Interviewer: The target is the Parkin coregulated protein, and the binder is a minibinder of 63 residues.

Target: MDFQVEIEKLDYHHYLPLFFDGLCEMQFPYEFFARQGIHDMLEHGGNKILPVIPQLIIPIKNALNLRNRQVICITLKVLQHLVVSADMVGEALVPYYRQILPILNIFKNKNGE

Starting design: MSVAEKLVISMDRYVGALERMFARLRAGEPPAAEDIRLGREYQSDVRRYFEEAAELRERRRRQ

Backbone model:
Amino acid sequence: MDFQVEIEKLDYHHYLPLFFDGLCEMQFPYEFFARQGIHDMLEHGGNKILPVIPQLIIPIKNALNLRNRQVICITLKVLQHLVVSADMVGEALVPYYRQILPILNIFKNKNGE
Amino acid sequence: MSVAEKLVISMDRYVGALERMFARLRAGEPPAAEDIRLGREYQSDVRRYFEEAAELRERRRRQ
């Protein structure tokens, strides 16, 4: 039996960015379904997650640029899950933090920004 | 049919339901009740098949 070959057939480069695109469409019920798809893929993706990170940056930036508190809150929760989903994901995101931090600072003005 | 094949099929169905719901939202319409029902069913299938694949991987690792 070759279960590793079978698992590799699920195309994370196709599906994961598609679910992340859903973050911009934050109306129930597809907000819920997009989040559940992200959750399940991050929980089970293992080493397949890290190579996809560059493809997730634009969806994340688009969601944050909507400047909507609900969308930003949910996107932050997704980022928290992404960072813990696999080894080295936090490090892979470091080059991109400058692209997303300014939006977060607008909503954290109370904290000195 | 293998667990991986079931997962791919279930994922395609799940994404299909989501895309239909997104299309109606962009048209200013509520998502169809049938697509919401199917979305829940397919989401449950996807999660189940991810968990089954994880169990098979665990058994292989222990050998």

How does the binder sit?

Designer: It has two helices joined by a loop, but no reliable placement on the target. Every structure and binding effect we discuss is a model prediction, not an experimental finding. Each step changes the binder and is compared with the reference, the best design so far.

Interviewer: Do phenylalanine in place of Tyr14 and arginine in place of Leu25 improve binding, or are they liabilities?

Designer: They greatly improve predicted binding, giving a new reference with a defined pose. On the first helix, Phe14 meets the target's Phe19 and Phe33, while Arg25 forms a salt bridge with target Glu25 and rests against target Tyr30. Both the aromatic packing and the charge pairing make sense, but the credit can't be divided.

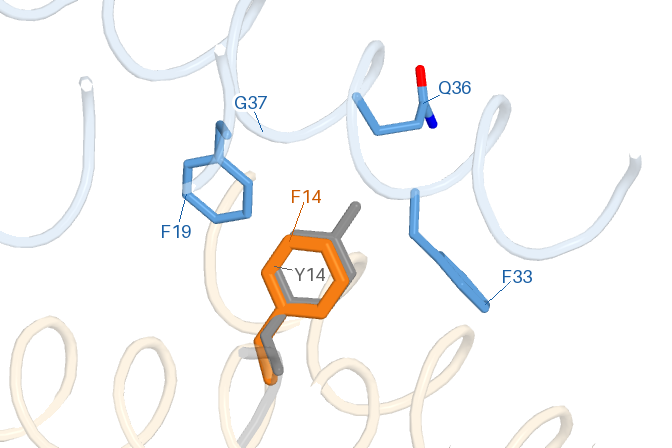
Phenylalanine in place of Tyr14 near target Phe19 and Phe33, with the old side chain gray, the new one orange and target residues blue. Dashes in these pictures mark polar contacts in a single prediction; some don't hold up in repeat predictions, and the text doesn't count them.

Interviewer: Rate methionine in place of Phe50: helps, hurts, or neutral?

Designer: It hurts predicted binding badly, and the pose becomes uncertain. Phe50, on the second helix, lies against the target's Ile7, Leu10, Asp40, Met41 and His44. A flexible chain probably can't fill that space as a flat ring does.

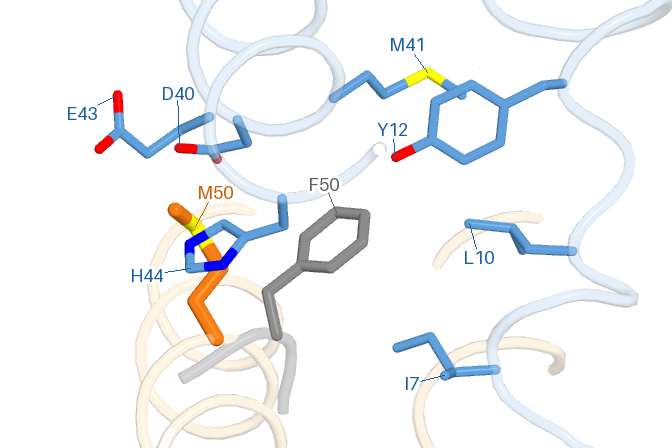
Methionine in place of Phe50, overlaid on the reference pose near target Leu10, Met41 and His44.

Interviewer: Might histidine in place of Phe14, threonine in place of Pro31 and glutamate in place of Gln43 weaken binding?

Designer: Yes, much poorer binding is expected, with no dependable pose. Phe14 had aromatic partners, the loop's Pro31 touched target Pro29 and Tyr30, and Gln43 hydrogen-bonded to target Gln36 and Asp40. Glutamate might repel that aspartate, though any of the three could be responsible.

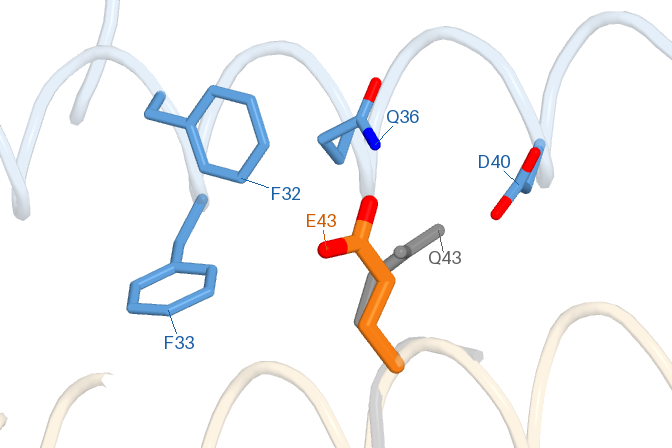
Glutamate in place of Gln43, overlaid on the reference pose near target Gln36 and Asp40.

Interviewer: Any benefit from methionine in place of Phe50 with leucine in place of Ala53?

Designer: None; it's a large predicted liability, again without a settled pose. Ala53 only grazes target Ile7, and enlarging it doesn't make up for losing the ring at 50.

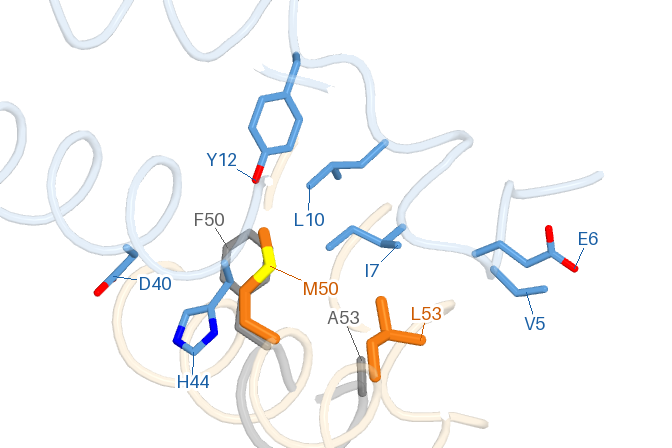
Methionine in place of Phe50 and leucine in place of Ala53, near target Ile7, Leu10 and His44.

Interviewer: Do valine in place of Ile36 and glutamine in place of Ala53 improve binding or impair it?

Designer: They impair it severely in the prediction, leaving the placement unclear. Ile36, on the second helix, sits against target Phe28 and Pro29. Valine offers less nonpolar surface there, while glutamine brings a polar group near target Ile7. Either could matter.

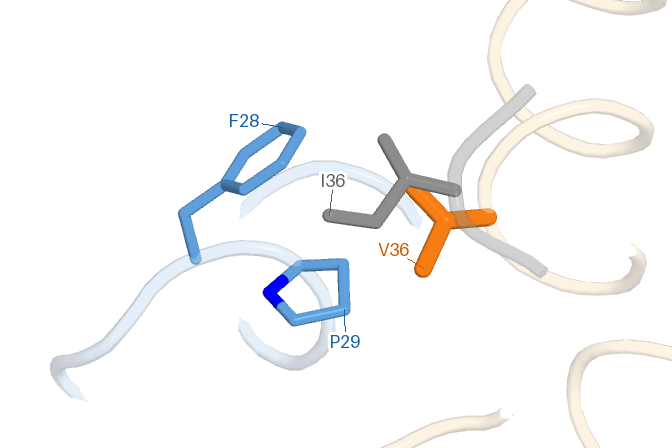
Valine in place of Ile36, beside target Phe28 and Pro29.

Interviewer: How would you rate alanine in place of both Arg25 and Gly39, with methionine in place of Phe50?

Designer: Very harmful to predicted binding, and no clear pose emerges. Alanine can't keep Arg25's salt bridge, and Gly39 only brushed target Phe33. Since methionine at 50 is damaging alone, we learn little about the alanines.

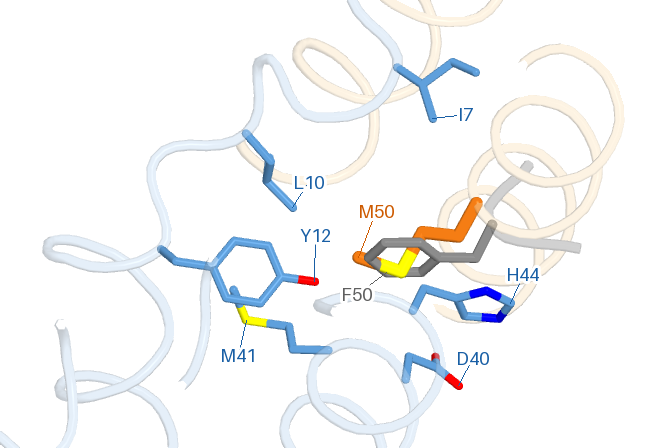
Methionine in place of Phe50, near target Leu10, Asp40, Met41 and His44.

Interviewer: Might proline in place of Arg25, methionine in place of Arg40 and asparagine in place of Arg57 bind more poorly?

Designer: Yes, far more poorly by prediction, with the pose unresolved. Besides the salt bridge at 25, this puts at risk Arg40's packing against target Phe28 and Phe33, and Arg57's against target Ile7. Proline may also disrupt the first helix.

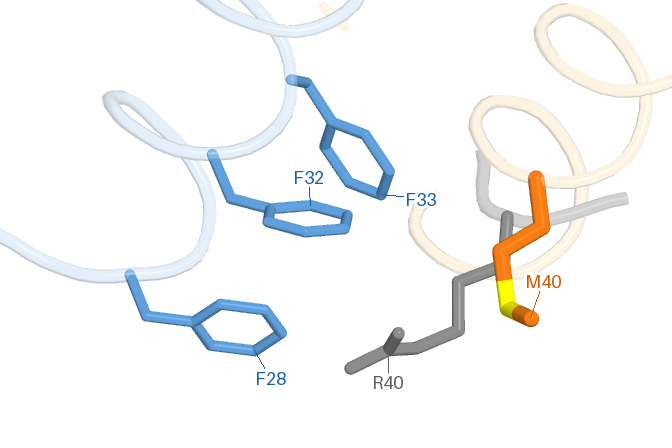
Methionine in place of Arg40, overlaid on the reference pose near target Phe28 and Phe33.

Interviewer: Any gain from tyrosine in place of Phe14 and serine in place of Arg25?

Designer: No, a large predicted loss. Tyr14 keeps both aromatic partners and adds a hydrogen bond to the backbone of target Phe33, but Ser25 holds no lasting contact. The binder's Leu7 also leaves target Ile7, and its Asp12 loses a hydrogen bond to target Tyr15. I suspect the missing arginine, though it isn't isolated.

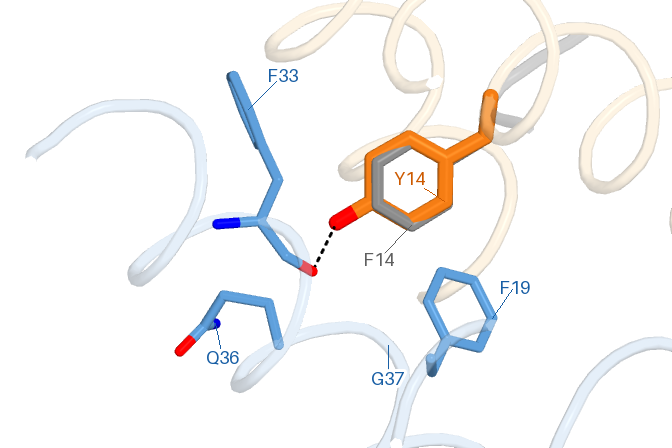
Tyrosine in place of Phe14, near target Phe19 and Phe33.

Interviewer: Are threonine in place of Glu5 and glutamine in place of Met11 an improvement or a liability?

Designer: A major predicted liability, with no trustworthy pose. Glu5 hardly reaches target Phe3, whereas Met11 nestles among target Leu10, Tyr15, Phe19 and Met41. A polar amide in that oily patch is the likelier cause.

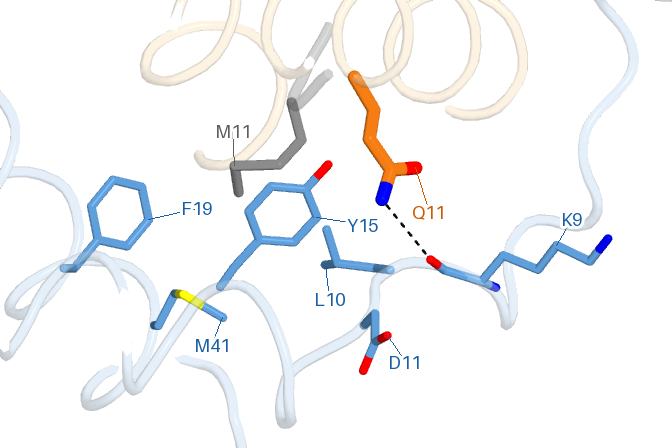
Glutamine in place of Met11, among target Leu10, Tyr15, Phe19 and Met41.

Interviewer: Rate valine in place of Met21.

Designer: It helps predicted binding greatly and becomes the reference. On the first helix, valine keeps methionine's contacts with target Tyr30 and Phe33 but gives up target Pro29. The binder's Ala17 now reaches target Phe33, its Arg40 moves from that ring to target Phe32, and its Gln43 meets Phe32 too. The smaller side chain may let its neighbours settle differently.

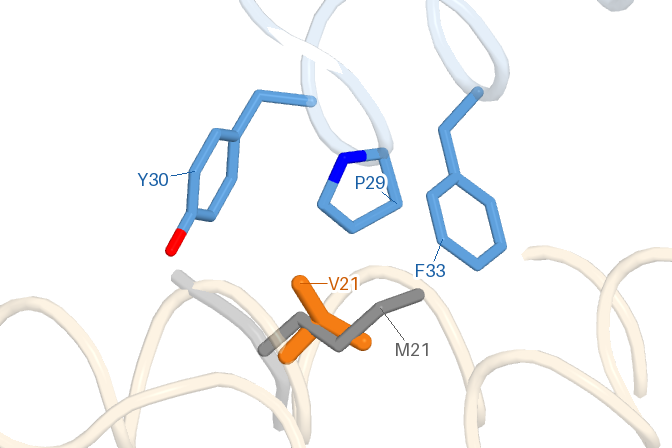
Valine in place of Met21, near target Pro29, Tyr30 and Phe33.

Interviewer: Might methionine in place of Val21, arginine in place of Phe22 and leucine in place of Arg60 weaken binding?

Designer: No, it is predicted to bind better, and all three carry forward. Met21 regains target Pro29 and makes a backbone hydrogen bond to target Tyr30. Arg22 keeps phenylalanine's packing on that tyrosine and turns simple contact with target Glu25 into a salt bridge. Leu60 trades a salt bridge with target Glu6 for packing against target Phe3. Valine won on its own, so this doesn't show that methionine is the better residue at 21.

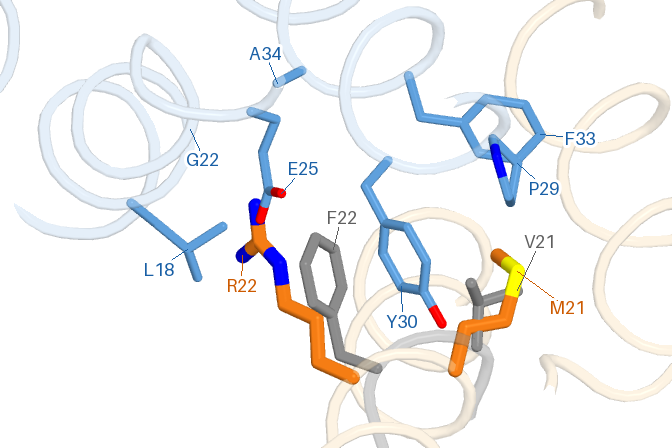
Methionine in place of Val21 and arginine in place of Phe22, near target Glu25, Pro29 and Tyr30.

Interviewer: Any benefit from arginine in place of Ala4 and phenylalanine in place of Arg25?

Designer: None; predicted binding falls sharply. Arg4 adds a salt bridge to target Glu6 and touches target Ile7, but Phe25 leaves target Glu25 and Tyr30 for Gln27. The binder's Met21 loses its hold on Tyr30 as well. Even a new bridge from binder Arg26 to target Glu25 apparently can't compensate.

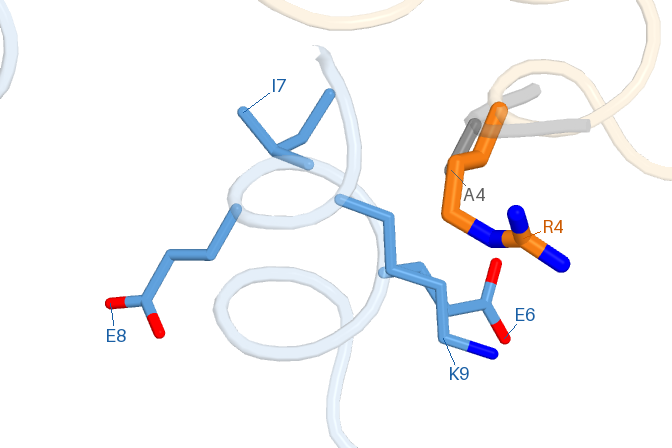
Arginine in place of Ala4, near target Glu6 and Ile7.

Interviewer: Does tryptophan in place of Phe50 improve binding, or is it a liability?

Designer: It's a predicted liability. Tryptophan keeps the ring's partners and adds target Tyr12, but the binder's Arg47 no longer packs against target Asp40. Taken with the methionine result, this suggests a site suited to a ring of phenylalanine's size.

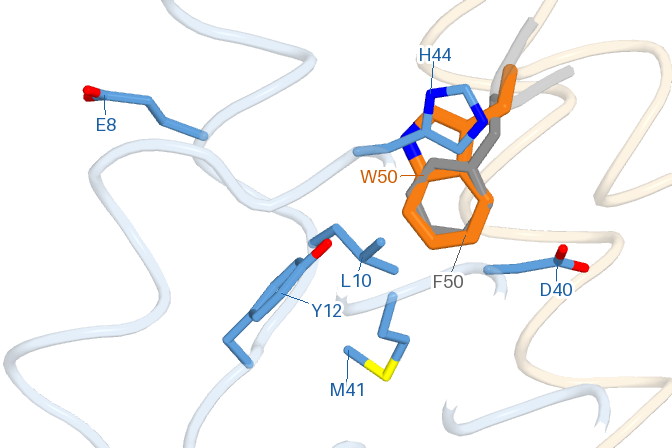
Tryptophan in place of Phe50, near target Leu10, Tyr12, Asp40 and His44.

Interviewer: Glutamate in place of Arg25: helpful, harmful or neutral?

Designer: Harmful, the prediction says. The salt bridge gives way to two negative charges close together, the binder's and the target's Glu25. Packing against target Tyr30 goes too, and binder Arg40 leaves target Phe28. As a lone change, this is the most direct support for arginine here.

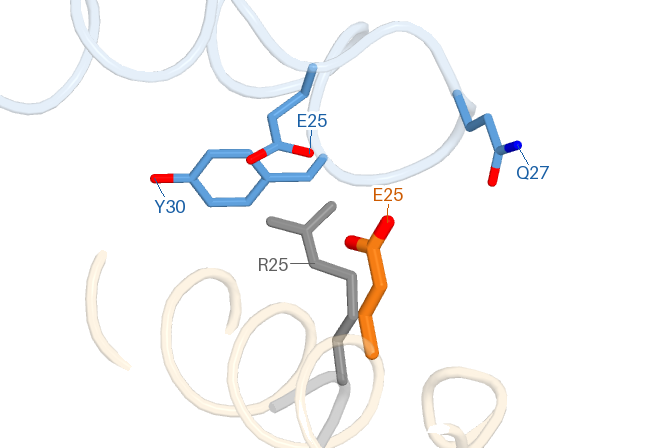
Glutamate in place of Arg25, near target Glu25 and Tyr30.

Interviewer: Might lysine in place of Leu7 and tryptophan in place of Val15 bind more poorly?

Designer: Yes, much weaker binding is expected. Leu7 had no stable partner, and lysine only skims target Asp2 and Phe3. Val15 fitted against target Tyr15, Leu18 and Phe19; tryptophan loses the leucine. The binder shifts, parting its Ala4, Met11 and Gln43 from target Glu6, Met41 and Gln36, respectively. Excess bulk at 15 is a plausible cause.

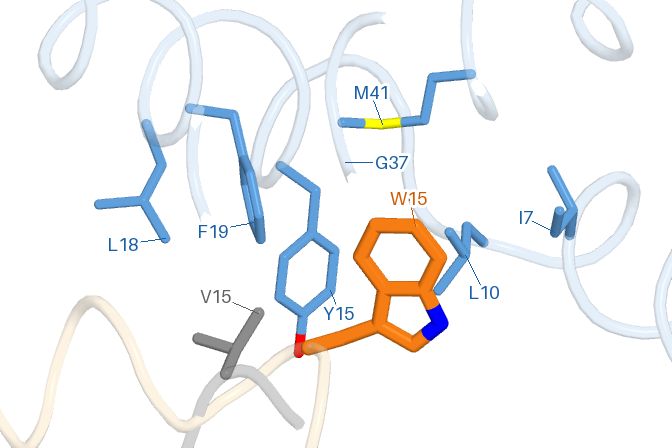
Tryptophan in place of Val15, near target Tyr15, Leu18 and Phe19.

Interviewer: Anything gained from glycine in place of Ala4, isoleucine in place of Arg25 and alanine in place of Ile36?

Designer: No, predicted binding is far worse and the pose is in doubt. These changes trim the side chain touching target Glu6, remove a salt bridge and shrink the cover over target Phe28 and Pro29. Their effects can't be separated.

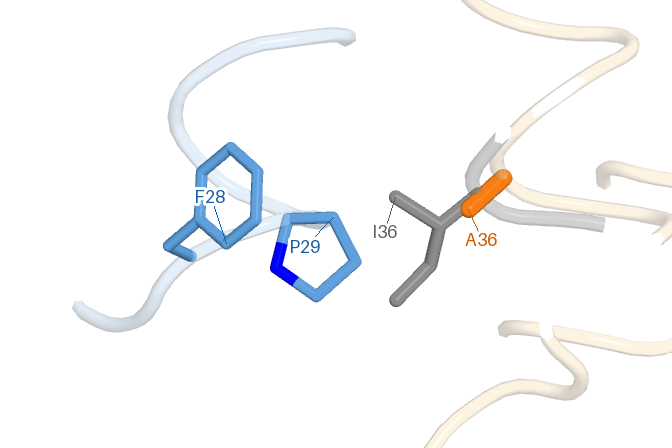
Alanine in place of Ile36, overlaid on the reference pose beside target Phe28 and Pro29.

Interviewer: Do leucine in place of Met11 and valine in place of Ile36 improve binding or detract from it?

Designer: They detract, according to the prediction. Both keep the same target partners. Elsewhere, binder Val8 loses target Leu10, while binder Asp12 and Leu18 gain target Tyr15 and Phe19, respectively. The contacts don't explain this outcome.

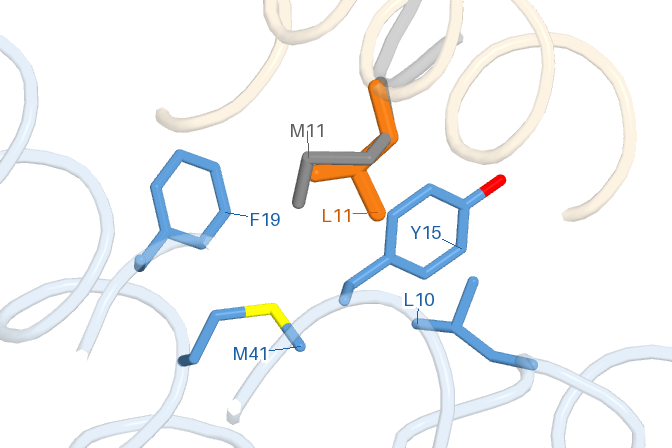
Leucine in place of Met11, among target Leu10, Tyr15, Phe19 and Met41.

Interviewer: Rate tryptophan in place of Phe14, valine in place of Gly39 and leucine in place of Gln63.

Designer: They hurt predicted binding heavily, and no firm pose remains. Phe14 and Gly39 both lie by target Phe33, so enlarging them may crowd it. Gln63, at the binder's tip, had no persistent contact.

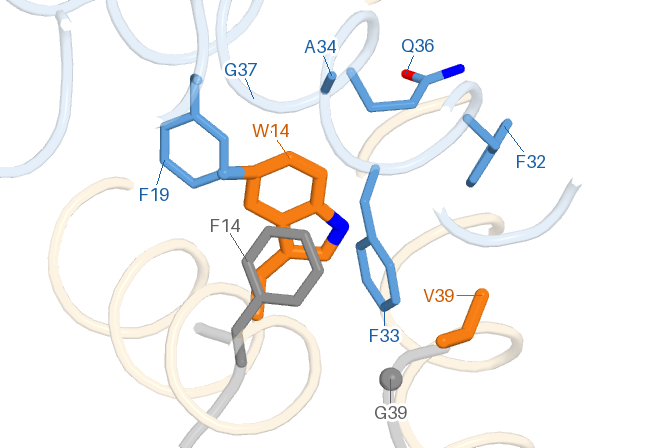
Tryptophan in place of Phe14 and valine in place of Gly39, near target Phe19 and Phe33.

Interviewer: Which design is best overall?

Designer: The one carrying Phe14, Arg22, Arg25 and Leu60, with Met21 restored. It has a confidently modelled interface and is predicted to bind far better than the start.

Final design: MSVAEKLVISMDRFVGALERMRARRRAGEPPAAEDIRLGREYQSDVRRYFEEAAELRERLRRQ

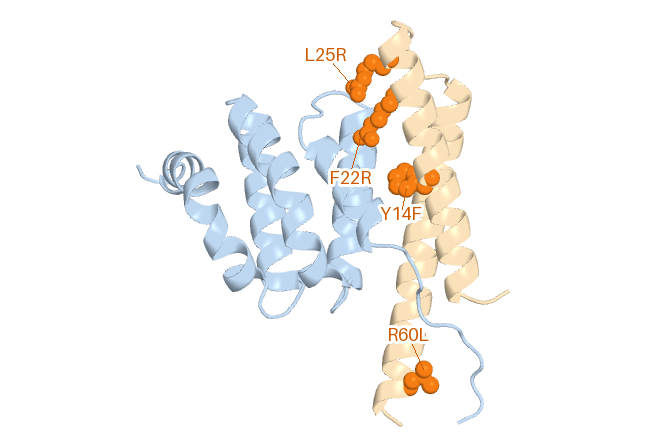
The final complex, with the target pale blue, the binder pale orange and side chains that differ from the start as orange spheres.

Interviewer: What does this target want from a binder?

Designer: The predictions favor a nonpolar face on the first helix: Met11, Phe14, Val15 and Leu18 over the target's Leu10, Tyr15, Phe19 and Phe33, with methionine or valine at 21 against target Tyr30. Beside that face, they favor arginines at 22 and 25, pairing with target Glu25.

On the second helix, they favor phenylalanine at 50 against target Leu10, Met41 and His44. The binder's Ile36 and Arg40 cover target Phe28, its Gln43 and Arg47 meet target Gln36, and its Leu60 reaches target Phe3, though none of these was changed alone.

The clearest things to avoid are methionine or tryptophan at 50 and a negative charge at 25. More tentatively, since the changes came in groups, the predictions argue against polar residues at 11 or 14, tryptophan at 14 or 15, and anything smaller than isoleucine at 36.